The target was a putative indolepyruvate ferredoxin oxidoreductase, beta subunit, from Bacillota.

Target sequence: MKSILIAGVGGQGTLLASMVFGQIALKMGYDVKLSEVHGMAQRGGSVVTYVRIGDKGEKVYSPVIDECGADILLAFEELEGLRWLPYLNPDGGKLYCNSQQILPMPVITGAAAYPENIPEKIKEHFPNAVFVDALTLANEAGSVKAVNTVLLGVLAKNMEIDKEIWKEAVRCVVKPKFADLNEKAFELGYAL

Starting minibinder sequence: SNAEGRAAYSKLIRFYEFWKRKLERRVRRRKAAGLGEEAVRSRKTSIEFAERMLKDFKAQRAKY

Backbone model:
């Protein structure tokens, strides 16, 4: 059983990333449950998707992930990584986080400060956490919208699932005209 | 302004407080089952981290 929490800000493709895991489960013959959960900020705000994948013969009865329950936290933005960190299993859970700060409205208006030193604070407790500049690599692939796919590439080399199955899954969930771009984004993340 | 800043940090504080309480219950249950320090170490480390983060979040909220 793998429990994956995907967190980001609206428009960062958390649902698209969860659909890639759905395609992987289908291709591997695994059971899977997916659920999108409301975020903490409504306007362009926090979006969370639960993904729970069984392995060979394992039945998944619920998509819900409780505190300490995630094997993987996939965060598309630094504050979202910090916000949802309580859901990561302290016994071997791993964070994959895009090194990007997307300022929420209270920070933009000056009502609150964006928390400082998020990667350093997180690594204090999860020293194996991975922070990557996925935005730069997504731009190299041809679109800032491919941040999610870059991060899937980074994650994929640490899961025991064939790279080609990942690439097929990515191609299945994106529009055909963006398939080559997203495959390139995946490869750039995988090569890190 | 001040109400928005306080609300943002209050949400982070609620998440970390709930997490800390859940961890504390798990430590108590394992101790009541007669388990030794090894059985609770990772949970205690997470409690300490949650306490440090809560202190920082509460200090920031107090500015608003």

All structures here were computed, and the effects on binding are predictions from them that no experiment has tested.

## Trial 1: L12I/F49D

The L12I/F49D variant ranked far worse than the starting design, which remained the template, the best design so far and the basis for the next change. In the binder's first helix, L12 had rested against target R83; in its second, F49 had touched target L85, K121 and H125. The variant could not be placed reliably, so its contacts were unknown. Replacing a large aromatic ring with a short, charged group plausibly spoiled the packing, though the two changes were not separated.

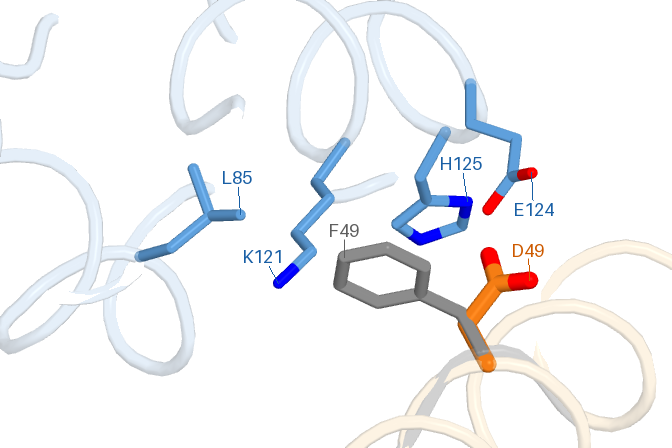
F49D overlaid on the template's pose near target L85, K121, E124 and H125, with the old side chain gray, the new one orange and target residues blue. Only one of the repeated predictions is pictured each time, with dashes for its possible hydrogen bonds; the text goes by what most predictions agree on, which may be fewer bonds.

## Trial 2: G5M/K11Y

With G5M/K11Y, both in the first helix, the design ranked worse. Binder G5 had only grazed target A111 and A112, while K11 had lain against target M40 and hydrogen-bonded to its backbone. No dependable arrangement emerged for the variant. Methionine may have crowded a spot where glycine needed no room, or tyrosine may have been a poor substitute for the flexible lysine.

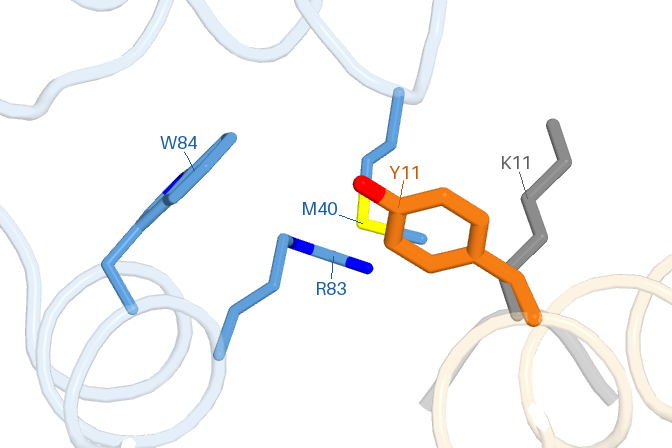
K11Y overlaid on the template's pose, beside target M40, R83 and W84.

## Trial 3: L23E

The single change L23E ranked far worse. This leucine in the binder's first helix had made a nonpolar contact with target C68. The model could not settle on a position for the new binder, leaving the cause to inference: a glutamate pressed against cysteine would give up favorable interactions with water without gaining an opposite charge in return.

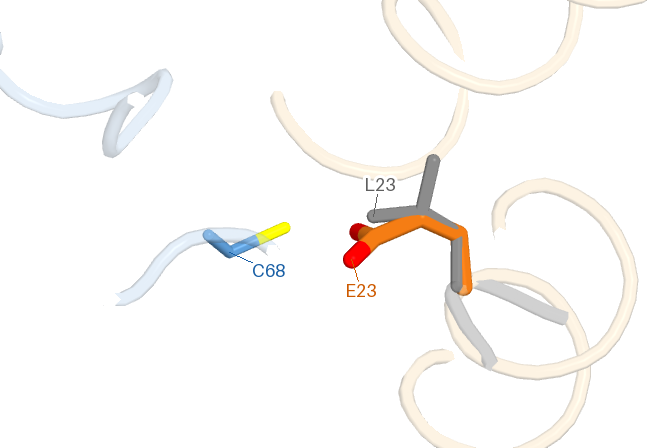
L23E superimposed on the template's pose, next to target C68.

## Trial 4: G5E

G5E ranked worse, and the starting design stayed the template. The glycine had sat just within reach of target A111 and A112, and the variant gave no trustworthy pose. Both methionine and glutamate had now appeared here in poorer designs, suggesting little room for a long side chain, although only glutamate was tested alone.

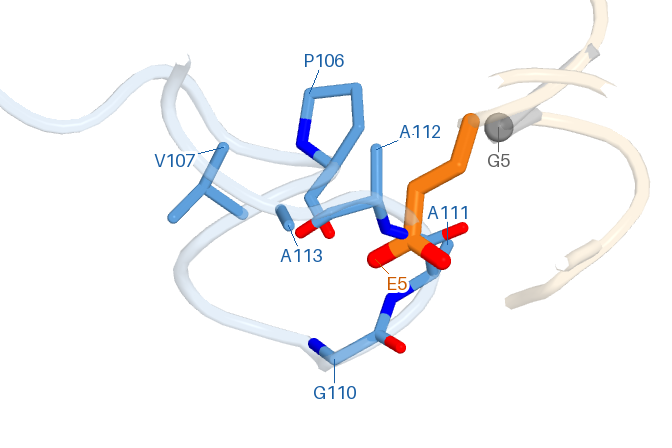
G5E superimposed on the template's pose, among target P106, V107 and G110 to A113.

## Trial 5: F15R

F15R ranked far better and became the template. From the first helix, phenylalanine had contacted target M40, W84 and Y87. Arginine instead lay along target R83, W84 and P86 and donated a hydrogen bond to the backbone of R83. Arginine has a long hydrocarbon stem beneath its charged tip, and that flexible shape may have suited this surface better than a rigid ring.

Contacts shifted elsewhere too. Binder S42 gained packing and a backbone hydrogen bond with target P90, and binder F49 traded target K121 for L82. The salt bridge from binder K22 to target E67 disappeared, as did the hydrogen bond from binder S46 to target H125. The benefit may therefore have extended beyond one side chain.

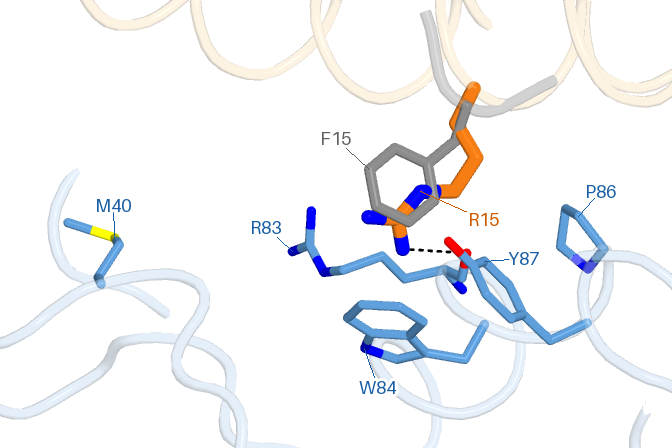
F15R with target M40, R83, W84, P86 and Y87.

## Trial 6: W19Y

Made on the new template, W19Y ranked worse. The tryptophan in the first helix had leaned on target P86 and hydrogen-bonded to its backbone. Tyrosine kept the packing and reached target C68, but lacked that bond. Binder K22 recovered its salt bridge to target E67 while losing a bond to that residue's backbone. Also lost were binder S42's bond to target P90 and binder F49's contact with target L82. These losses together may have outweighed the gains in this template.

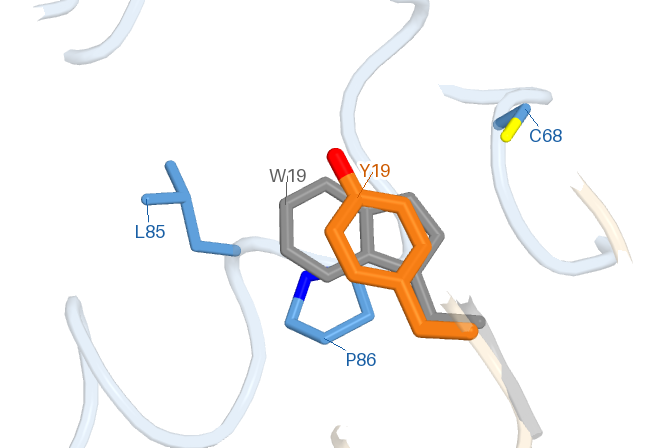
W19Y beside target C68, L85 and P86.

## Trial 7: S42Y

The design carrying S42Y ranked far worse. Serine, in the second helix, had nestled against target P90, with hydrogen bonds to its backbone and to target D91. Tyrosine retained only the packing, while binder F49 regained target K121. The missing bonds were the visible difference, but size was also a plausible cause: a bulky ring may have fitted poorly where the helix approached this target loop.

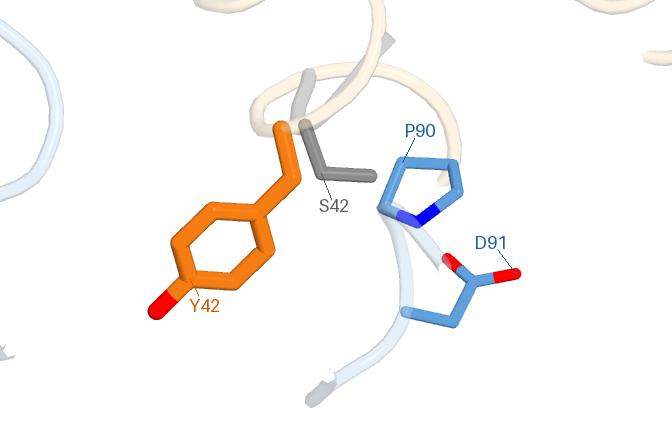
S42Y next to target P90 and D91.

## Trial 8: L12Y/T45Y

Together, L12Y/T45Y ranked far worse and were discarded. Binder Y12 kept leucine's contact with target R83, added a hydrogen bond to it and reached target L79. Binder Y45, however, only brushed target H125, against which threonine had packed. Elsewhere, binder Y9 gained target A112, but R15 lost its bond to the target R83 backbone and M53 lost target K121. New contacts at one position thus did not guarantee a better design, and neither change could be blamed alone.

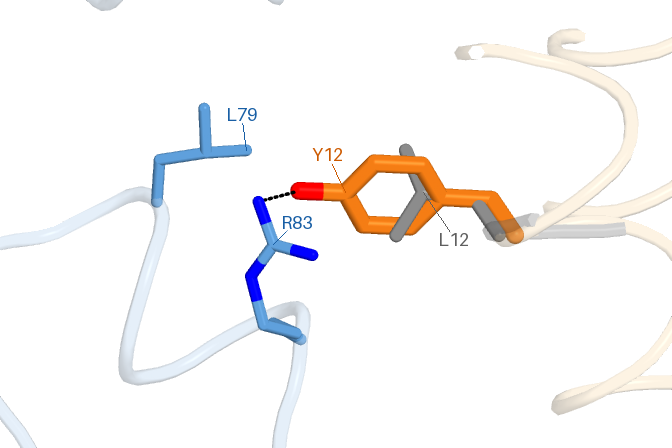
L12Y with target L79 and R83.

## Trial 9: S42A/T45I

S42A/T45I ranked better, and both changes were carried forward. In the second helix, A42 still touched target P90 despite giving up serine's hydrogen bonds, and I45 took over threonine's contact with target H125. Isoleucine may have offered the histidine ring more nonpolar surface, though neither change was isolated. Since the serine's bonds proved dispensable here, bulk became the likelier explanation for the S42Y result.

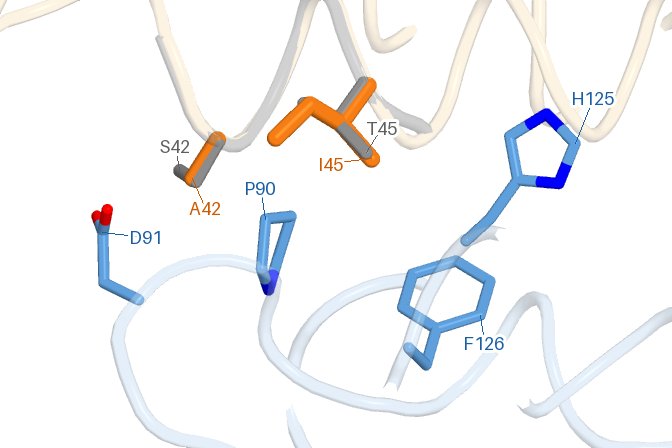
S42A/T45I near target P90, D91, H125 and F126.

## Trial 10: F49D/R52M

The pair F49D/R52M ranked far worse. In the template, binder F49 sat among target L82, L85, I122, H125 and F126, while R52 lay against target K121 and formed a salt bridge with target E124. The variant had no reliable placement. Aspartate would be ill suited to that largely hydrophobic patch, and methionine cannot form a salt bridge. Both trials containing F49D had fared very poorly, which pointed to the ring's importance without testing it alone.

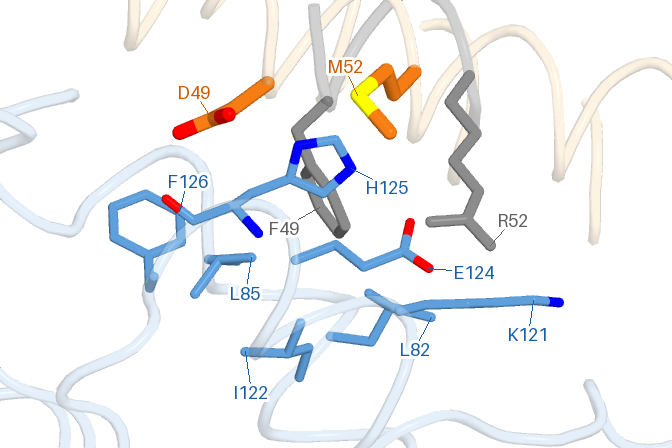
F49D/R52M overlaid on the template's pose, with target L82, L85, K121, I122, E124, H125 and F126.

## Trial 11: A8F

A8F ranked better and joined the template. Alanine at this position in the first helix had made no lasting contact, whereas phenylalanine reached target L79, P104, P106, A112 and P115. These nonpolar side chains make good neighbors for an aromatic ring, so the gain probably came from covering unused hydrophobic surface. Binder E4 also picked up target A111 as binder Y64 released it, and binder Y9 gained target P115.

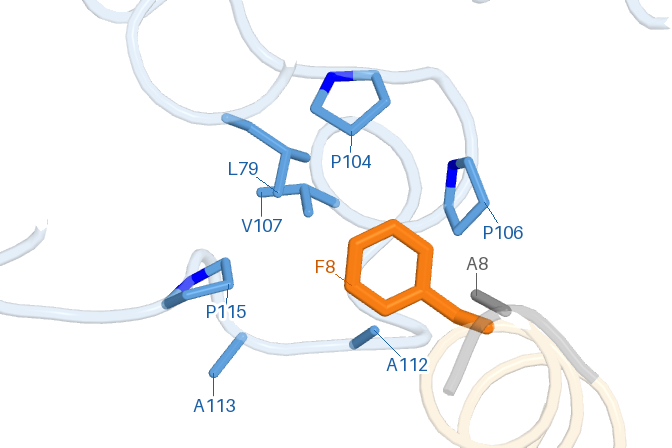
A8F among target L79, P104, P106, V107, A112, A113 and P115.

## Trial 12: W19Y/E48A

W19Y/E48A ranked about the same as the template and was not kept. Binder Y19 again touched target C68 and P86 without tryptophan's backbone hydrogen bond, and binder L12 gained target L79. Position 48, in the second helix, only skimmed target H125 with either side chain. W19Y alone had ranked worse earlier, but the contacts did not reveal whether E48A compensated or the newer template was more tolerant.

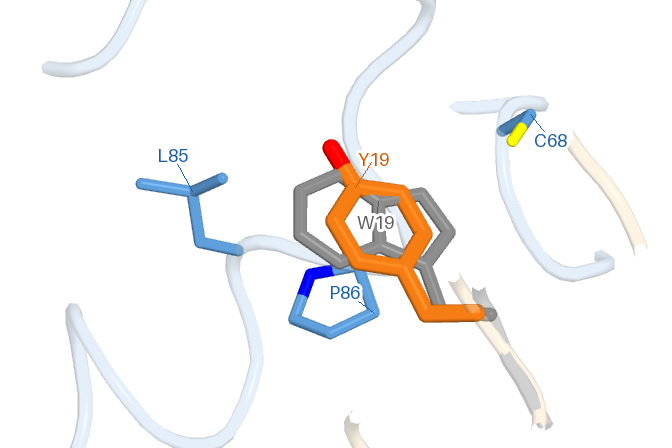
W19Y with target C68, L85 and P86.

## Trial 13: L35K

L35K left the ranking essentially unchanged, and the template kept its leucine. Position 35 lay in a binder loop, where neither residue made a persistent contact with the target. Exchanging a nonpolar side chain for a charged one presumably mattered little because it happened away from the interface.

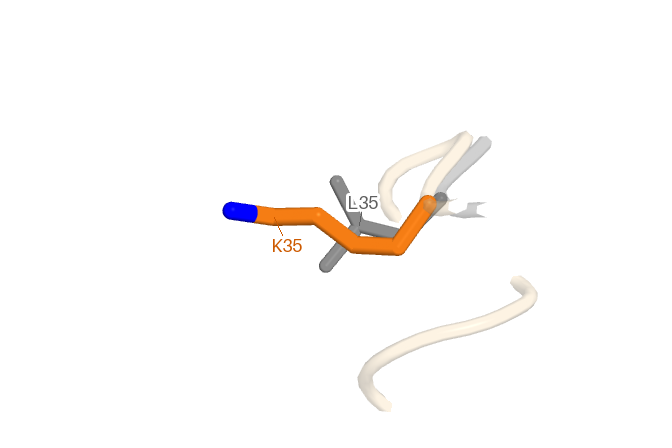
L35K, with no target residue near enough to be drawn.

## Trial 14: R15M

With R15M, the design ranked about level with the template, so arginine stayed. Methionine preserved the contacts with target R83 and W84 but lost the one with P86, along with the hydrogen bond to the R83 backbone. This suggested that the large gain from F15R owed more to a long, flexible side chain, or to removing the ring, than to charge or hydrogen bonding.

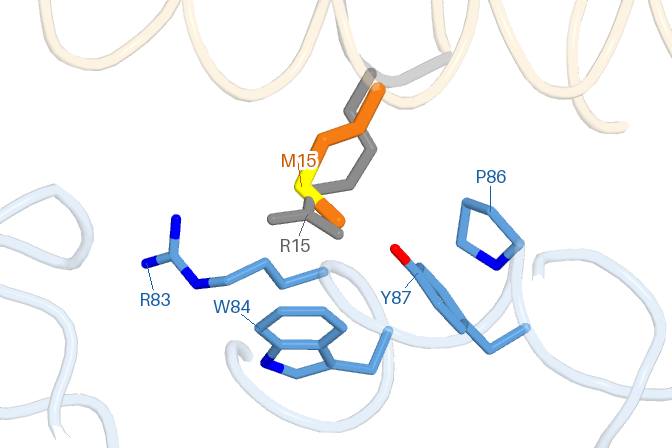
R15M beside target R83, W84, P86 and Y87.

## Trial 15: L12F

L12F made no appreciable difference to the ranking and was not adopted. Phenylalanine maintained leucine's contact with target R83 and extended to target L79. Binder Y9 and Y64 gained target A112 and A111, respectively, while binder E4 lost A111 and both F8 and Y9 lost target P115. The larger side chain seemed to redistribute the packing without improving it.

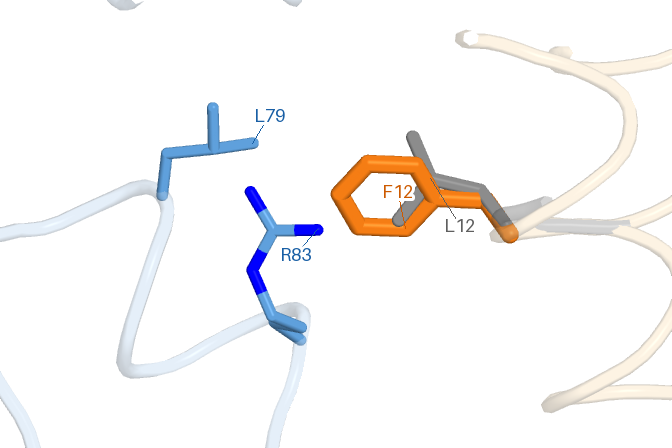
L12F next to target L79 and R83.

## Trial 16: D56F

The D56F variant ranked about the same, leaving the template as it was. Aspartate in the second helix had formed a salt bridge with target K121; phenylalanine instead rested against that lysine and target P115. Lysine offers both a charged tip and a hydrocarbon stem, so one kind of interaction may have roughly replaced the other.

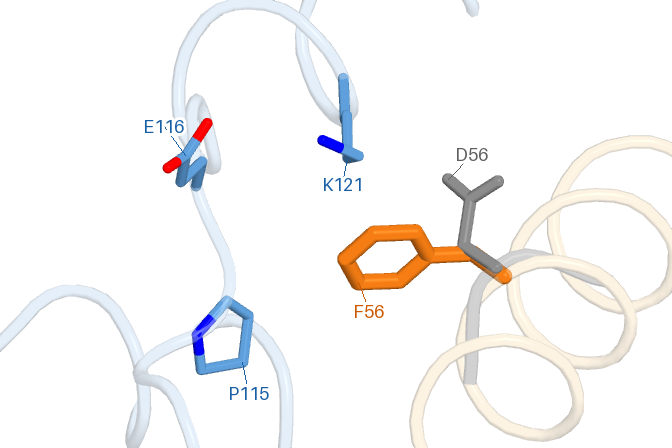
D56F with target P115, E116 and K121.

## The final design and the target's preferences

The best design overall came from trial 11. It carried A8F/F15R/S42A/T45I, ranked far better than the start and had a confidently predicted interface.

Final sequence: SNAEGRAFYSKLIRRYEFWKRKLERRVRRRKAAGLGEEAVRARKISIEFAERMLKDFKAQRAKY

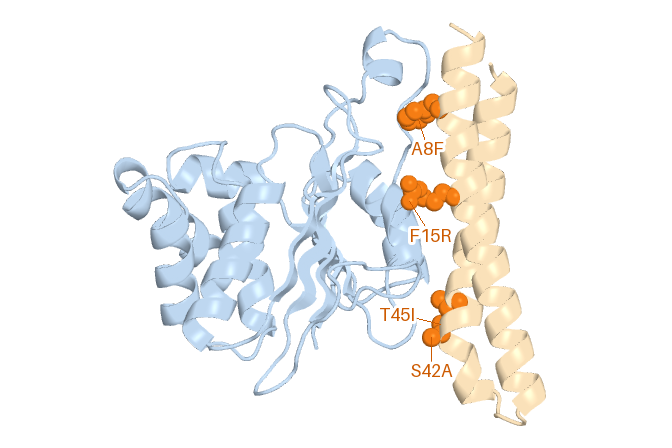
The whole final complex, with the target pale blue, the binder pale orange and side chains that differ from the start as orange spheres.

On the binder's first helix, the predictions favored an aromatic ring at position 8 for the proline-rich target surface around P104, P106 and P115. Position 15 suited a long, flexible side chain, arginine or methionine, against target R83 and W84. Tryptophan was the safer choice at 19, bonding to the target P86 backbone, while position 12 accepted leucine or phenylalanine.

On the second helix, they favored keeping F49 in the hydrophobic patch around target L82, L85 and I122, and pairing a small residue at 42, beside target P90, with isoleucine at 45, against target H125. Binder R43 and R52 supplied salt bridges to target D91 and E124. Elsewhere, binder Y9, Y16 and Y64 bonded to the target backbone, but none of these polar residues was tested individually. Binder positions 35 and 56 tolerated the changes tried.

The predictions argued against glutamate at binder positions 5 and 23, phenylalanine at 15 and a bulky ring at 42. On the less direct evidence of paired changes, they also disfavored aspartate at 49 and the combinations G5M/K11Y and L12Y/T45Y.